# Fitting a minibinder to a Pseudoruegeria methyltransferase domain

This site on a methyltransferase domain protein from Pseudoruegeria poses a chemical problem: oily side chains lie among charged and polar groups. A binder must cover the former while compensating for any water it strips from the latter.

Target sequence: MAWWPRLRPDDRNLRPHEAPGQCIAPAASRNAAGILAVLSDHLPESGRALELASGTGQHVTACAAQHPGITWQPSEIDESRLESVRQWVDASEQANLLAPLRLDATRAPYPGAPYDVILLVNLFHLVSEEECWAILTNSAAALADGGLLCFYGPFLRDGRFASAGDRAFHAHLQGIDPGVGYKDVRDLRNWLASRGFTVKECRDMPANNLMWVCRKAG

Starting binder, with three helices in 67 residues: SLEEFEEDLDSIKQEYEDDGMDEDEFAKKLLEALTEYFENTEEFDGDLGDYPVLFEIFNELFDELID

Co-folded model of the target and the binder:
């Protein structure tokens, strides 16, 4: 089953399932390269990292391979996505990649805290503002002093969408749940500053997405 | 089906190139075609938890086809 035009039956970019229950998101594979590049500039040599809402498990698996001195803890709330993450973990045979935790990112405390790194990919536009602030608050509490909060996704820029595609996707999400949608860079910067975070980088990514690297004071 | 989805994409792109819609309408129709395709599979039930994958595929499709 193709998930985009380049993954038609004869497309050489398709990656087969390696184990039962393992899911592959081809677009996640491209985003992984960009996310990994940003992380390589910032992550410590060693430590403990938590990924919230790990989805299919592709991102955390790639992170564990690139950063073998960091122990990576995947997490997800949904049982089927937890199974996908487990299959990725088992197939990878990486000692620094832990079995996934069932975790609701909106509920504190996060098991195994404190962490040196917290990563989340494509989460904030899919939750309400209240949930977004709760996740940020819980993440801040779960980070060690000097730890990094890293997140990736689409955002409003001072009330404006970066493209017609972003405008359409946000409107579609609001049709499903009027409480969800894109969060604004301005609001995130203000929240982060008020809580003692320094935004080390906010890098432009393909499709007008942003990759944030934020350091907790101390 | 995948064939129906690809036909929908071809039709949407052709109309856009013929100035039959603007970028906002193009983006909307593309997303509608993609969500309809997803809804017709047994693996998609409209839960927001599936939307990180949908979002990433939509980004690729929109960027590829707008040109």

All structures and binding outcomes here are computed, not measured. Each candidate mutates the reference, meaning the best binder so far. Mutated residues always belong to the binder, and the residues they contact belong to the target.

## A27R

Binder A27, in helix 2, rests against target A164. Would you expect A27R to help engagement?

Prediction: No, it should hinder engagement severely. No reliable complex emerges, probably because arginine is too large for this close approach.

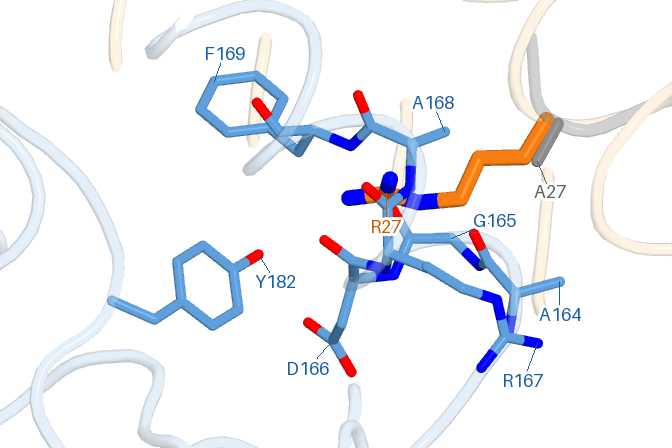
A27R overlaid on the reference pose near target A164 and G165, with the old side chain gray, the new one orange and target residues blue. Here and below, any dashes link polar atoms that lie close in one sampled model; a bond that most other predictions lack is treated as absent in the text.

## L2K

Binder L2, in helix 1, grazes target P9. Any binding penalty from L2K?

Prediction: None, and no bonus either. The lysine forms a salt bridge with target D11, but an exposed ion pair may earn little in competition with water. The reference stays.

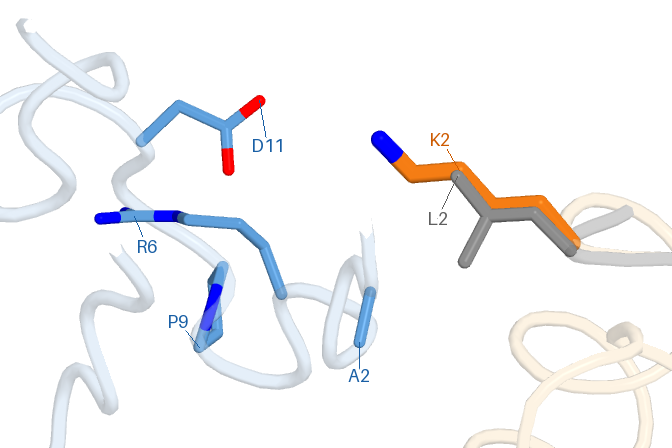
L2K near target P9 and D11.

## L2R/F38M/V53Y

Binder L2 grazes target P9, F38 in helix 2 has no lasting contact, and V53 in helix 3 meets target A25. Does L2R/F38M/V53Y weaken binding?

Prediction: Yes, greatly, and the pose becomes uncertain. Tyrosine may crowd target A25, or losing F38 may loosen the binder's fold, but the effects cannot be separated.

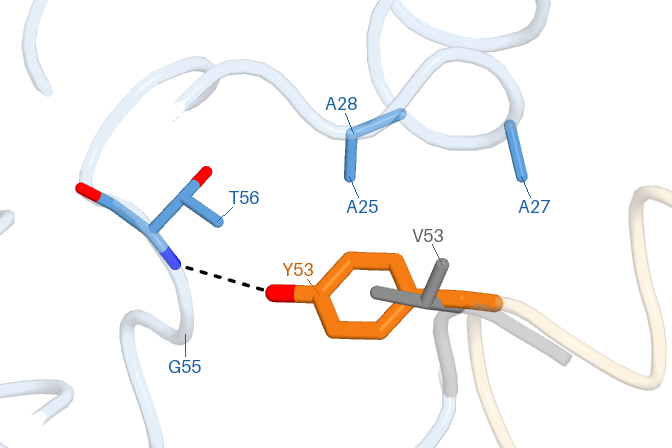
V53Y near target A25, A27 and A28.

## E23Q/Y37N/F62Y

In helix 2, binder E23 brushes target A164 and Y37 makes no regular contact. F62, in helix 3, covers target A164 and G165. True or false: E23Q/Y37N/F62Y changes binding very little.

Prediction: False; binding deteriorates sharply, leaving no dependable pose. The hydroxyl added at position 62 may fit poorly against this tight surface, though either accompanying mutation could be responsible.

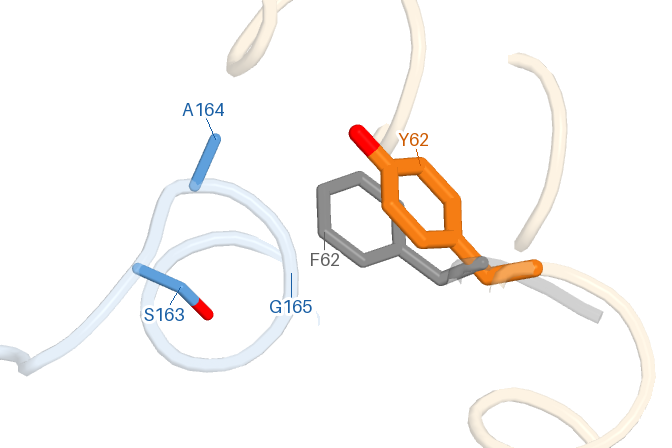
F62Y overlaid on the reference pose near target S163, A164 and G165.

## E43W/L48M/F55I

Binder loop residue E43 has no stable partner. In helix 3, L48 touches target I176 and V180, while F55 nestles among target N122, H125, P154, F169 and N209. Does E43W/L48M/F55I improve binding, or is it a liability?

Prediction: It's a major liability, with no convincing placement. Isoleucine plausibly cannot fill the space of the flat ring, although its effect is not isolated.

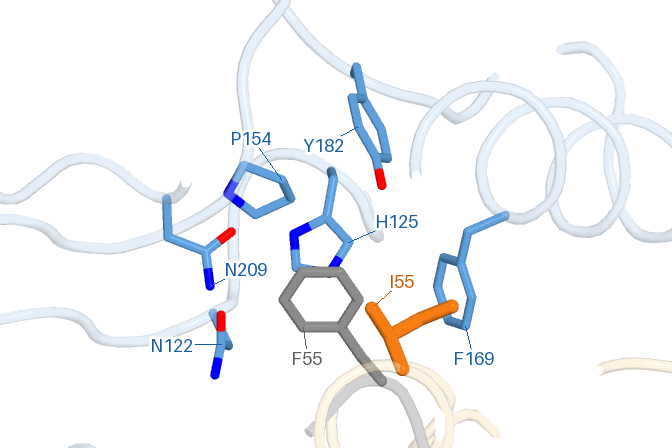
F55I overlaid on the reference pose among target N122, H125, P154 and F169.

## E60Y

Binder E60, in helix 3, lies against target R30 and forms a salt bridge with it. Would you expect E60Y to help engagement?

Prediction: Yes, it should help. Tyrosine lies across target P26, A27 and R30, and the broader packing probably outweighs the lost ion pair. The pose also shifts, and binder D63 takes up a salt bridge with target R30. This candidate becomes the reference.

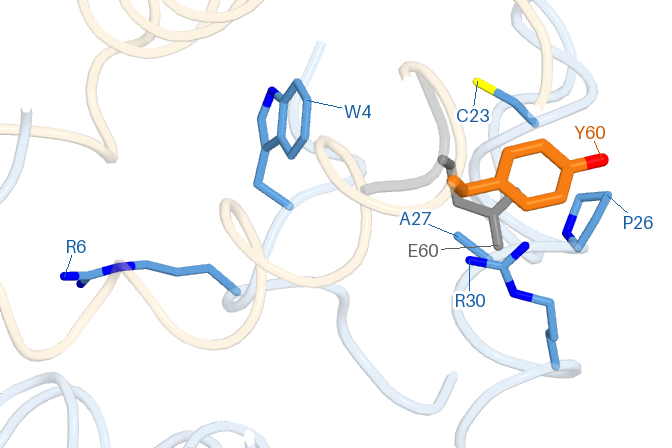
E60Y near target P26, A27 and R30.

## D45K/P52R/Y60D

Binder loop residue D45 has no steady partner. In helix 3, P52 touches target L126, and Y60 covers target P26, A27 and R30. Any binding penalty from D45K/P52R/Y60D?

Prediction: None; it's a bonus. K45 pairs with target D78, and D60 with target R30. R52 forms a salt bridge with target E76, hydrogen-bonds to the backbone of target A53 and V121, and lies against target A53, N122 and L126. The pose shifts, moving binder L48 onto target L123 and L126.

Arginine seems well suited here, since its long chain can pass oily residues and deliver a charge to polar partners. Still, no mutation can take sole credit. All three enter the reference, with D60 replacing the tyrosine.

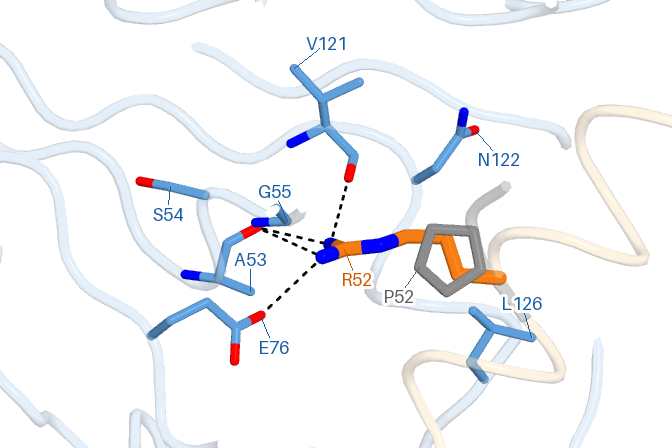
P52R among target A53, E76, V121, N122 and L126.

## E6N/L9M/F62Q

In helix 1, binder E6 now has no regular contact, while L9 meets target W3 and W4. Binder F62 covers target A164 and G165. Does E6N/L9M/F62Q weaken binding?

Prediction: Yes, it does. N6 only skims target L7, M9 loses the tryptophans, and Q62 retains only target G165. Reduced nonpolar packing in both regions is a likely cause.

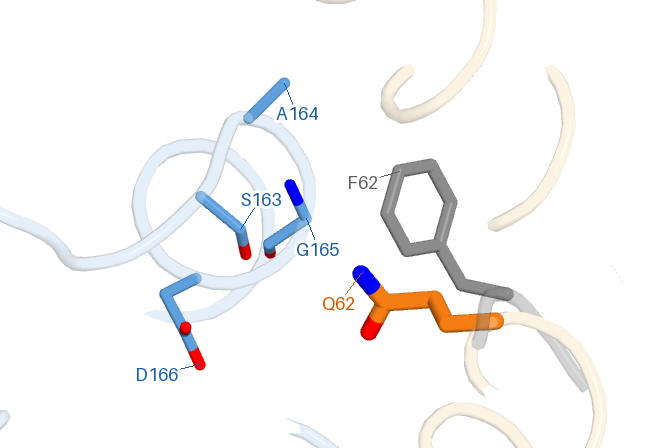
F62Q near target A164 and G165.

## Y37F/E56R/F58M

Binder Y37 has no lasting contact. In helix 3, E56 touches target A27 and hydrogen-bonds to target N122, while F58 leans on target G165 and F169. True or false: Y37F/E56R/F58M changes binding very little.

Prediction: False; binding deteriorates badly, and no pose can be trusted. Arginine may disrupt the glutamate's polar fit, and methionine may replace the ring's packing poorly.

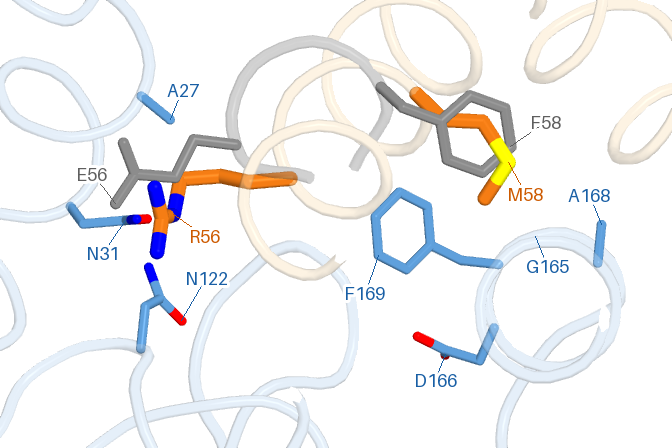
E56R and F58M overlaid on the reference pose near target A27, N122, G165 and F169.

## D10E/F55G/L65N

Binder D10 in helix 1 and L65 in helix 3 only brush target W3. Binder F55 sits among target N122, H125, P154 and F169. Does D10E/F55G/L65N improve binding, or is it a liability?

Prediction: It's a serious liability, with no well-defined complex. Glycine is the leading suspect because it would empty the ring's pocket and could destabilize the helix.

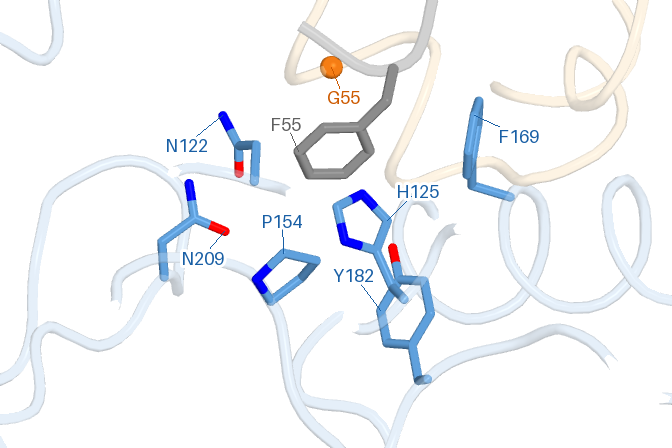
F55G overlaid on the reference pose among target N122, H125, P154 and F169.

## F5K/G49Y/L54V

Binder F5, in helix 1, lies against target W4 and L7. In helix 3, G49 grazes target R81 and L54 meets target F169. Would you expect F5K/G49Y/L54V to help engagement?

Prediction: No, it should hinder engagement. In a shifted pose, Y49 gains packing against target G55 and R81, but K5 has no steady partner and V54 scarcely reaches target F169. The hydrophobic losses apparently outweigh the gain.

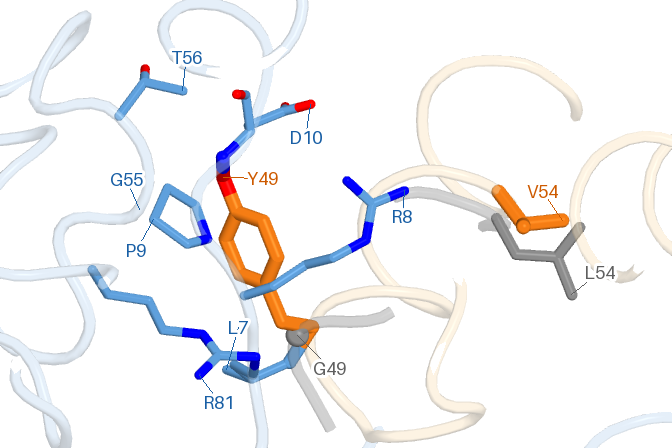
G49Y and L54V, with target G55 and R81 among the residues shown.

## E17K/D47S/D60S

Binder E17, in helix 1, has no stable contact. Loop residue D47 pairs with target R81 but sits near the like charge of target D78, and binder D60 pairs with target R30. Any binding penalty from E17K/D47S/D60S?

Prediction: None, and no bonus either. K17 and S47 have no regular partners, while S60 touches target A27. Both salt bridges vanish, so they may be worth little, or relief of repulsion may offset their loss. The reference stays.

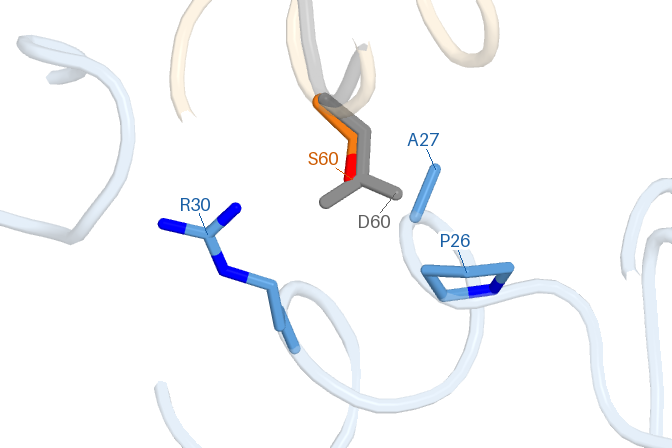
D60S near target P26, A27 and R30.

## F55E

Binder F55 fills the space among target N122, H125, P154 and F169. Does F55E weaken binding?

Prediction: Yes, it does. Glutamate hydrogen-bonds to target H125 and still touches target F169, but loses its packing against N122 and P154. Binder R52 also loses its salt bridge to target E76. The new hydrogen bond probably cannot repay removing the ring and partly burying a charge.

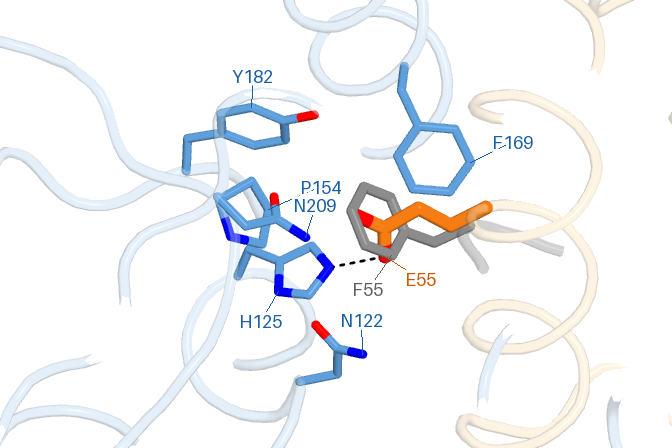
F55E among target N122, H125, P154 and F169.

## L9P/E43I/E56D

Binder L9 meets target W3 and W4, E43 has no steady partner, and E56 touches target A27 while hydrogen-bonding to target N122. True or false: L9P/E43I/E56D changes binding very little.

Prediction: False; binding deteriorates greatly. P9 and D56 keep the same partners and I43 gains target L14, so these contacts do not explain the drop. Proline may distort helix 1.

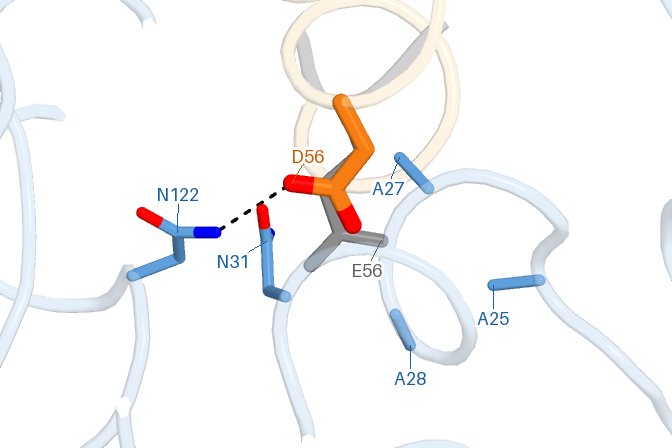
E56D near target A27 and N122.

## L9Y/A27M/K28H

Binder L9 lies against target W3 and W4. In helix 2, binder A27 rests on target A164 and K28 skims target A168. Does L9Y/A27M/K28H improve binding, or is it a liability?

Prediction: It's a severe liability, with no credible pose. Crowding at position 27 would fit the A27R outcome, though the other mutations may contribute.

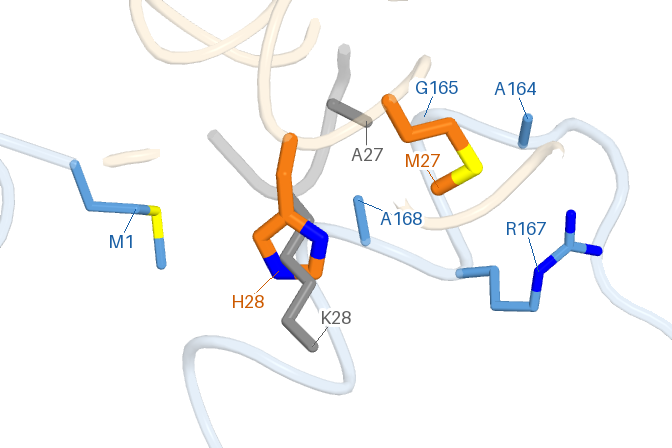
A27M and K28H overlaid on the reference pose near target A164 and A168.

## What the predictions favor

The best design carries D45K/P52R/E60D relative to the start. It is predicted to bind far better, with a confidently modelled interface.

Final sequence: SLEEFEEDLDSIKQEYEDDGMDEDEFAKKLLEALTEYFENTEEFKGDLGDYRVLFEIFNDLFDELID

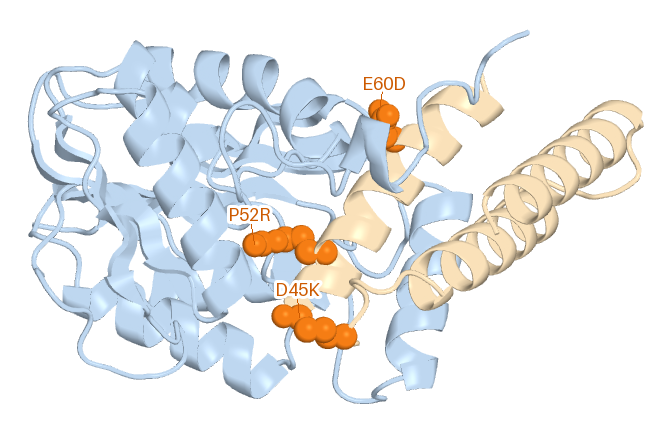
The final complex, with the target pale blue, the binder pale orange and side chains that differ from the start as orange spheres.

The predictions favor a hydrophobic face built mainly on helix 3. Binder F55 fills the pocket by target H125 and P154, while binder L31, L54 and F58 gather around target F169 and binder F62 covers target A164 and G165. In helix 1, F5 and L9 cover the target's N-terminal tryptophan region. Single mutations support keeping the ring at binder position 55 and a small residue at 27; evidence for the rest comes from combinations or modelled contacts.

Among the binder's polar groups, the models favor arginine at 52 reaching target E76 and nearby backbone, lysine at 45 facing target D78, and glutamate at 56 beside target N122. Position 60 appears flexible, accommodating aromatic, acidic or small polar side chains in different backgrounds.

The predictions argue against bulk at binder position 27, charge at 55, and combinations that strip hydrophobic packing or put proline within helix 1. An extra peripheral salt bridge need not improve predicted binding.